The target was the flagellar protein FliT from Simiduia.

Target sequence: MSLVPHSQLRLVRIRKALEGALAAQEWDRLRQLDVDLMAALDQASDDPNRHPETLLSELAVIVDLYKDLVLSNELHRQTGGI

Starting nanobody, numbered sequentially along the chain: QVQLQESGGGLVQAGGSLRLSCAASGRTEGLFAMAWFRQTPGKEREFVAAIMWPSGITLYADSVKGRLTISRGNAKNTVSLQMNVLKPDDTAVYYCAANIIDGNKPTTYWGQGTQVTVSS

Co-folded model of the target and the binder:
């Protein structure tokens, strides 16, 4: 039984950073984290020691974060500043 | 300022397919996401699908999962929506949207919309 590889640990750190940046509305940081996420996903997907189940779990969390962002922007626009 | 131009709408029979396209032009630095929404008369605009621009991660509404596919197009700052196994309930005006993060604020720009009509 092997530990989660470094490539997937990087992905976890980026996911946690995304959560923090969203909560703090750090928009420039969000954009940089999305660039970093692209590289981390490629690295994790190519890692021969990858743990597929935990990789898919992290992707699911990231997808949910982005859905909240997209829906929040739409709702905020529709309901903002009456 | 960002301008969005949709294309590919039209009339199609149930079970058929359409491919929508949208191109973003203008000040597109900081493009963060492109998305499709749809609206029928008398209802609120409904999220359909989005793609995060640098990462390429895709998001879908549950109602369209498995039938509609969002992807980046071949041209710069272009998104496509492949629509398969279309149902009459998919009839709507489809709007392209772009989220731009430039400096301190996210901004959403909208296209004019393209009509998709699915006949039974």
């Amino acid at each position: 039984m092997s530990l989660v590889p470094h490539s997937q640990l990087r992905l976890v750190r980026i996911r946690k950073a995304l959560e923090g940046a969203l909560a703090a509305q750090e928009w420039d940081r969000l954009r940089q984290l999305d660039v970093d996420l692209m590289a981390a996903l490629d690295q994790a997907s190519d890692d021969p020691n990858r743990h597929p189940e935990t990789l898919l779990s992290e992707l699911a969390v990231i997808v949910d974060l982005y859905k909240d962002l997209v829906l929040s922007n739409e709702l905020h626009r529709q309901t903002g500043g009456i | 300022q960002v301008q969005l131009q949709e294309s590919g709408g039209g009339l199609v029979q149930a079970g058929g397919s359409l491919r929508l396209s949208c191109a973003a032009s203008g000040r597109t630095e900081g493009l963060f996401a492109m998305a499709w929404f749809r609206q029928t008369p008398g209802k609120e605009r409904e999220f359909v699908a989005a793609i995060m621009w640098p990462s390429g991660i895709t998001l879908y509404a549950d109602s369209v999962k498995g039938r509609l596919t969002i992807s980046r197009g071949n041209a710069k700052n272009t998104v496509s929506l492949q629509m398969n196994v279309l149902k009459p309930d998919d009839t709507a005006v489809y709007y392209c949207a772009a989220n731009i993060i430039d400096g301190n604020k996210p901004t959403t720009y909208w296209g004019q919309g393209t009509q998709v009509t699915v006949s039974s």

All structures and outcomes here were computed, and none was measured in an assay.

## Candidate 1

On a first look, changing the binder's phenylalanine 32 to valine seemed to hurt predicted binding. The CDR1 ring had rested against target Leu30, Arg31, Asp34 and Leu69. The variant could not be placed reliably, perhaps because valine was too short to span this patch.

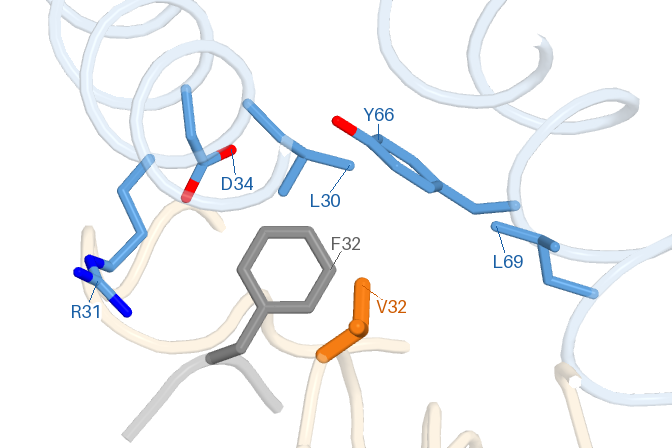
Phenylalanine 32 to valine near target Leu30, Arg31, Asp34 and Leu69, with the old side chain gray, the new orange and target residues blue. Here and below, any dashes link polar atoms that lie close in one sampled model; the discussion ignores those that don't recur across predictions.

## Candidate 2

Isoleucine 101 to valine gave a better predicted binder and became the current lead. This CDR3 residue kept target Trp27 and traded a backbone hydrogen bond to Arg31 for packing against Asp28. Binder Asn99 and Pro106 also reached target Leu75 and Gln78, respectively, suggesting that the smaller side chain let the loop settle differently.

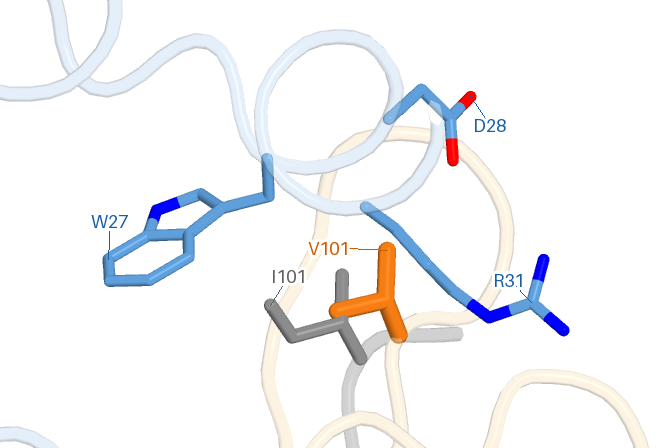
Isoleucine 101 to valine, with target Trp27, Asp28 and Arg31.

## Candidate 3

The proline 54 to leucine variant had an estimated affinity close to that of the current lead, which was retained. In CDR2, leucine preserved contact with target Asp34 and Val35, reached Arg31 and donated a backbone hydrogen bond to Asp34, which proline cannot do. Lost packing on target Leu75 and Asp28 may have offset these gains.

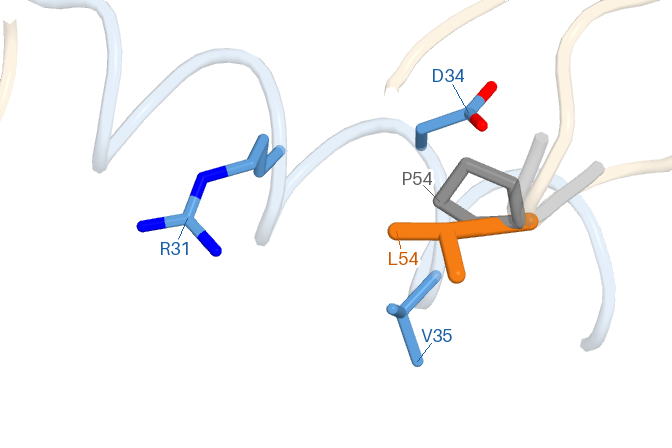
Proline 54 to leucine, with target Arg31, Asp34 and Val35.

## Candidate 4

Phenylalanine 32 to glutamate, with threonine 108 to glutamine, probably impaired binding in the model. Phe32 had contacted target Trp27, Leu30, Arg31 and Leu69, while Thr108 in CDR3 had touched Leu75. No dependable pose emerged. A charge on the largely nonpolar patch was a plausible cost, although neither substitution was isolated.

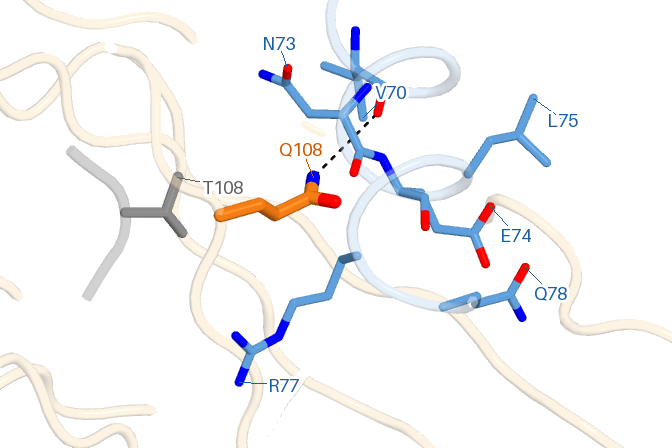
Threonine 108 to glutamine, with target Asn73, Glu74, Leu75 and Gln78.

## Candidate 5

With serine 55 changed to lysine, predicted binding dropped sharply. This CDR2 serine had hydrogen-bonded to target Asp34 through both backbone and hydroxyl, and the variant's placement was uncertain. Although lysine complements aspartate in charge, it probably could not reproduce that short-range geometry.

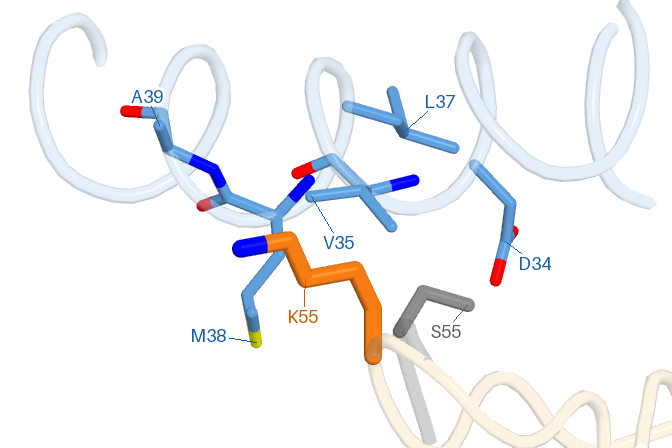
Serine 55 to lysine, overlaid on the earlier pose, with target Asp34, Leu37 and Met38.

## Candidate 6

After leucine 31 to valine and phenylalanine 32 to lysine, the binder showed a large loss of computed affinity. Leu31 had made a backbone hydrogen bond to target Arg31, against which Phe32 also packed. No reliable pose was found. Removing the ring and placing a positive charge near that arginine may have contributed.

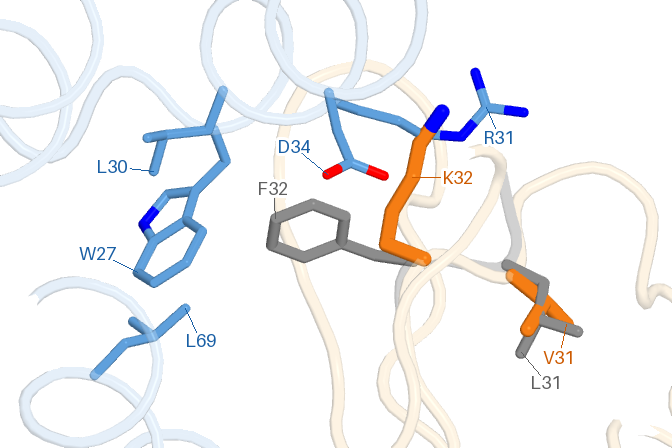
Leucine 31 to valine and phenylalanine 32 to lysine, overlaid on the earlier pose, with target Trp27, Arg31 and Leu69.

## Candidate 7

Asparagine 104 to isoleucine appeared to weaken predicted binding. The CDR3 amide had hydrogen-bonded to the backbone of target Gln25, Trp27 and Asp28 while packing against Glu26. Isoleucine only grazed Trp27, and other CDR3 contacts with target Leu75 and Gln78 disappeared. The exposed backbone apparently needed a polar partner.

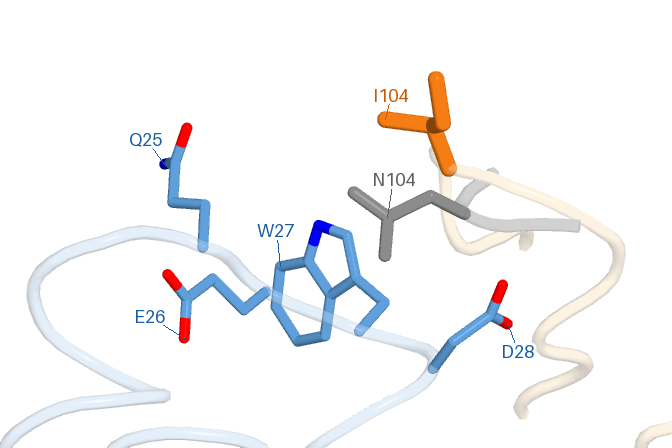
Asparagine 104 to isoleucine, with target Gln25, Glu26, Trp27 and Asp28.

## Candidate 8

Leucine 59 to serine, glycine 103 to asparagine and proline 106 to arginine together yielded a better predicted binder, which became the current lead. Arg106 kept target Trp27, exchanged Gln78 for Asn73, and hydrogen-bonded to Ser72 and the Leu69 backbone. Ser59 in CDR2 gave up most of leucine's packing on target Val63, Tyr66 and Lys67, and position 103 remained peripheral. The pose shifted, shedding contacts with target Leu75 and adding a backbone bond from binder Asn104 to Asp28. Arginine's bonds offered a plausible, unisolated explanation.

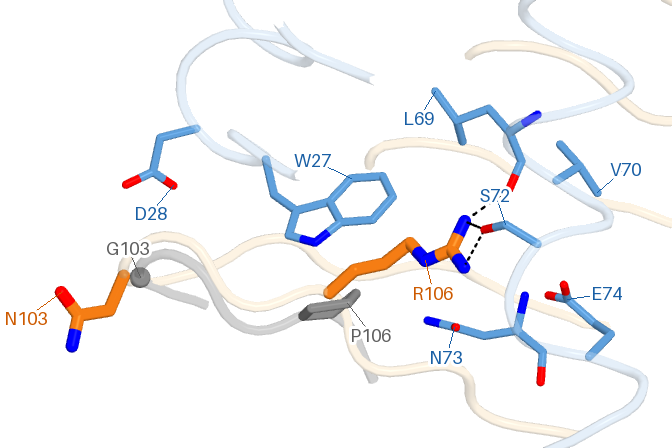
Proline 106 to arginine and glycine 103 to asparagine, with target Trp27, Asp28, Leu69, Ser72 and Asn73.

## Candidate 9

Combining glutamate 29 to aspartate, serine 55 to alanine and asparagine 104 to arginine put estimated affinity far below that of the current lead. Glu29 in CDR1 had bonded through its backbone to target Arg31, Ser55 to Asp34, and Asn104 to Trp27 and Asp28. The variant lacked a trustworthy pose, possibly because both the hydroxyl and the amide were removed.

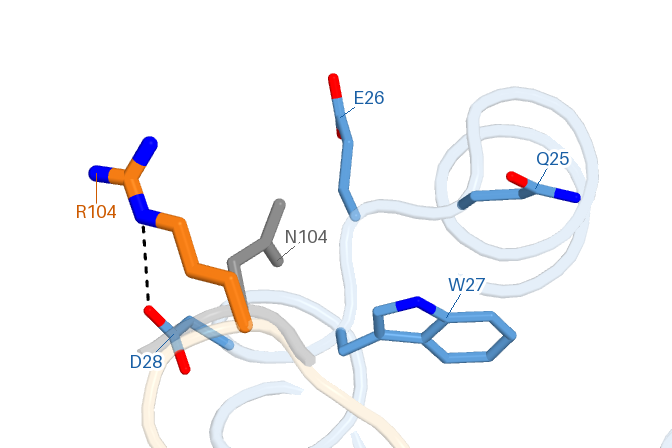
Asparagine 104 to arginine, with target Gln25, Glu26, Trp27 and Asp28.

## Candidate 10

Isoleucine 57 to leucine probably made no difference to modelled binding and was not adopted. The CDR2 side chain still met target Leu37, Leu41 and Tyr66, and added the target's Leu59. This hydrophobic surface seemed to accept either isomer.

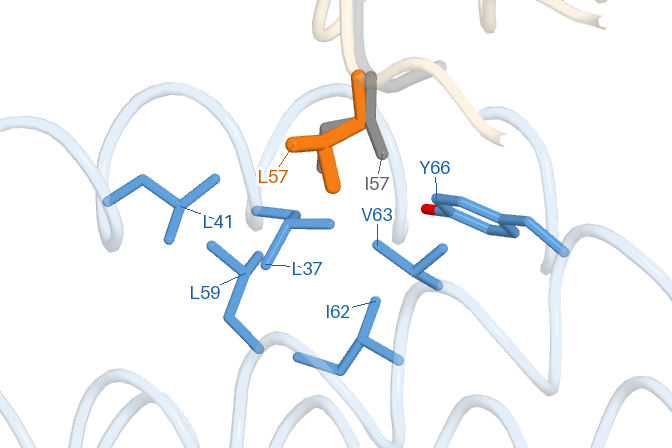
Isoleucine 57 to leucine, with target Leu37, Leu41, Leu59 and Tyr66.

## Candidate 11

Given glycine 30 to proline and asparagine 99 to glutamine, predicted binding stayed level. Both positions had been marginal contacts. Pro30 in CDR1 now packed against target Arg31, and the longer Gln99 in CDR3 hydrogen-bonded to the Val70 backbone. The contacts did not explain the lack of benefit, and the current lead stood.

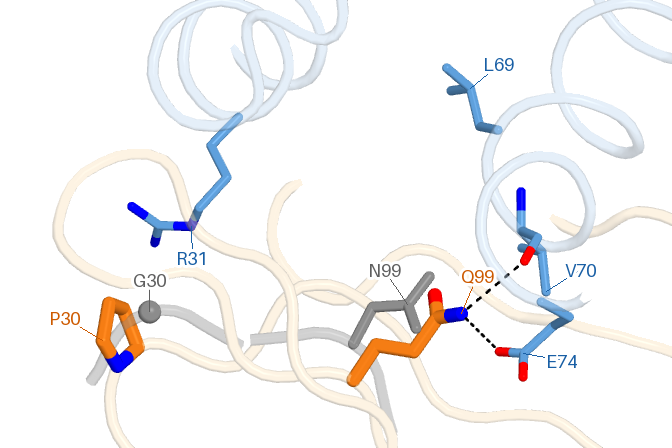
Glycine 30 to proline and asparagine 99 to glutamine, with target Arg31, Leu69 and Val70.

## Candidate 12

After threonine 58 to methionine, serine 59 to glycine and threonine 108 to arginine, computed affinity fell far below that of the current lead. Positions 58 and 59 touched the target only lightly before and after. Arg108 gained a salt bridge to target Glu74, but binder Leu31 lost its bond to Arg31, and Arg106 its packing on Asn73. These changes did not readily explain so large a decline.

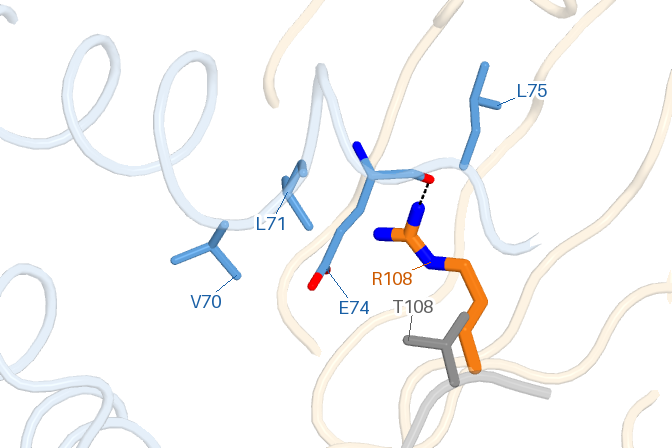
Threonine 108 to arginine, with target Val70, Leu71, Glu74 and Leu75.

## Candidate 13

Asparagine 99 to isoleucine, with lysine 105 to arginine, seemed to help predicted binding, and the pair was carried forward. Asn99 had only brushed target Leu69, whereas Ile99 packed against Val70, a suitable nonpolar partner. Position 105 remained at the edge of target Trp27. Binder Arg106 added Leu69 packing and a bond to the Val70 backbone, suggesting a better-seated CDR3.

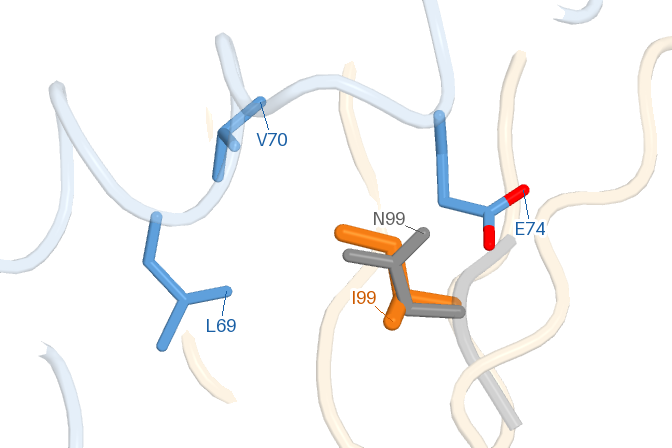
Asparagine 99 to isoleucine, with target Leu69, Val70 and Glu74.

## Candidate 14

Phenylalanine 32 to serine plus isoleucine 99 to leucine produced a worse predicted binder. Ser32 kept target Arg31 but lost Leu30 and Leu69, while Leu99 only skimmed Val70 and its neighbours. Binder Arg106 exchanged its Val70 bond for one to Asn73. Poorer hydrophobic packing at either substituted site could have been responsible.

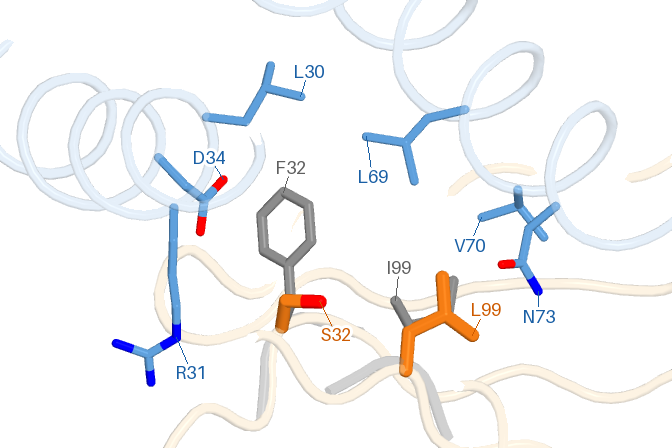
Phenylalanine 32 to serine and isoleucine 99 to leucine, with target Leu30, Arg31, Leu69 and Val70.

## Candidate 15

With proline 54 to glycine and threonine 108 to aspartate, estimated affinity exceeded that of the current lead, which this variant replaced. Gly54 traded packing on target Arg31, Asp34 and Val35 for a backbone hydrogen bond to Asp34, while Asp108 made only slight contact with Asn73. Binder Phe32 gained Trp27 and Asp34, and Ser55 gained Leu37. Leu54 had formed the same bond without benefit, so glycine's flexibility or the accompanying aspartate may have mattered.

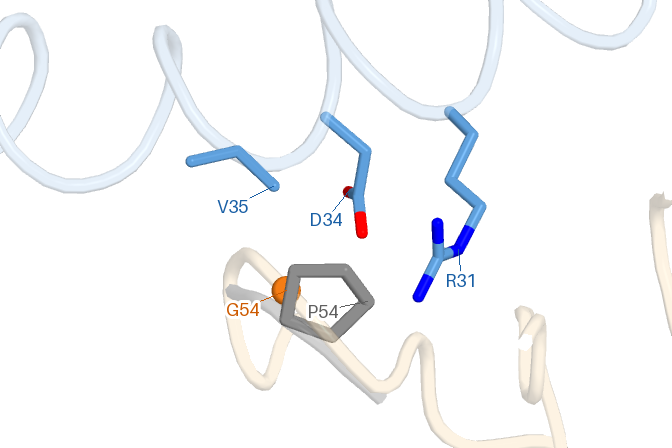
Proline 54 to glycine, with target Arg31, Asp34 and Val35.

## Candidate 16

Phenylalanine 32 to valine, with tryptophan 53 to phenylalanine, probably left modelled binding unchanged and was not kept. Val32 retained only target Arg31, and position 53 in CDR2 still just brushed Asp34. Binder Met52 reached target Leu69, possibly compensating in part. The contacts did not settle why valine was tolerated here but not in candidate 1.

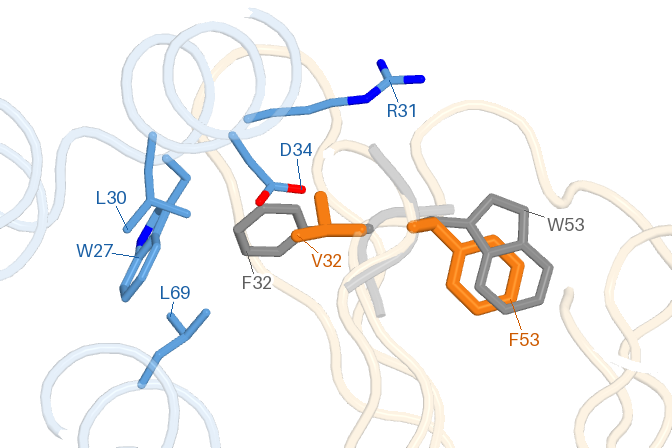
Phenylalanine 32 to valine and tryptophan 53 to phenylalanine, with target Trp27, Arg31, Asp34 and Leu69.

## Candidate 17

Predicted binding dropped when isoleucine 57 was changed to tryptophan. The indole kept target Leu41 and Tyr66 and reached Leu59, Ile62 and Val63, but left Leu37. Binder framework residues Phe37 and Phe47 lost target Val70 and Lys67, respectively, suggesting that the added bulk disturbed neighbouring packing.

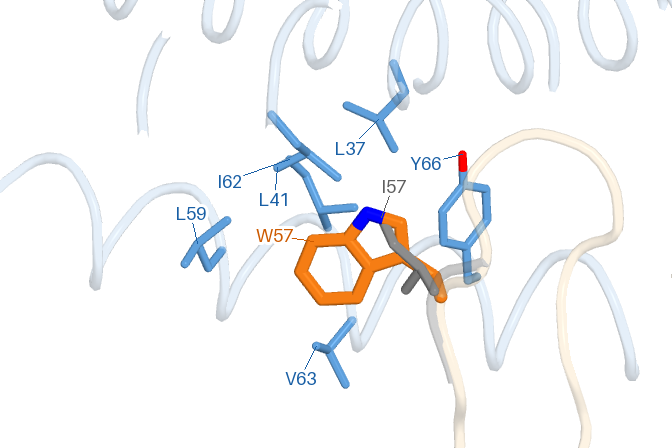
Isoleucine 57 to tryptophan, with target Leu37, Leu41, Ile62, Val63 and Tyr66.

## Candidate 18

After serine 55 to tryptophan and serine 59 to tryptophan, the binder showed a large loss of computed affinity. Trp55 kept the backbone bond to target Asp34 and spread across the hydrophobic surface around Leu41, but lacked the hydroxyl bond. Trp59 replaced a bond to the target's Val63 backbone with packing on Tyr66 and Val70. Binder Phe37 and Phe47 both lost Val70, perhaps displaced by the added bulk.

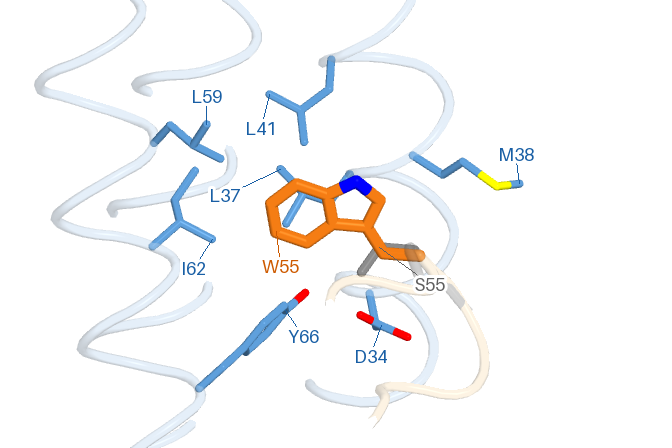
Serine 55 to tryptophan, with target Asp34, Leu37, Met38, Leu41 and Tyr66.

## Final design and target preferences

Candidate 15 was the best overall, with a confidently modelled interface and far stronger predicted binding than the starting nanobody. It carried the substitutions from candidates 2, 8, 13 and 15.

Final sequence: QVQLQESGGGLVQAGGSLRLSCAASGRTEGLFAMAWFRQTPGKEREFVAAIMWGSGITSYADSVKGRLTISRGNAKNTVSLQMNVLKPDDTAVYYCAAIIVDNNRRTDYWGQGTQVTVSS

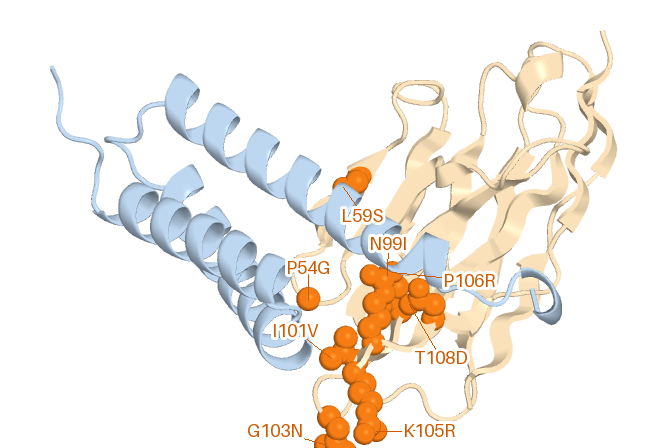
The final complex, with the target pale blue, the binder pale orange and side chains differing from the start as orange spheres.

The predictions favored compact polar side chains at two binder positions: Ser55, beside the backbone of Gly54, to engage target Asp34, and Asn104 to bond with the backbone of Trp27 and Asp28. The final design also used Arg106 to reach target Leu69, Val70 and Ser72, and Ser59 to bond with the Val63 backbone, although neither was introduced alone.

Hydrophobic positions favored fit over size. Isoleucine or leucine at 57 suited target Leu37, Leu41 and Tyr66, valine at 101 suited Trp27, and Ile99 joined framework Phe37 and Phe47 around target Val70. Phenylalanine was the safest choice at 32, covering target Leu30, Arg31 and Leu69, though valine was tolerated in one combination.

The predictions argued against replacing Ser55 or Asn104, placing polar or charged residues at 32, and crowding the CDR2 contact positions with tryptophan. Extra contacts, even a salt bridge, did not ensure better predicted binding.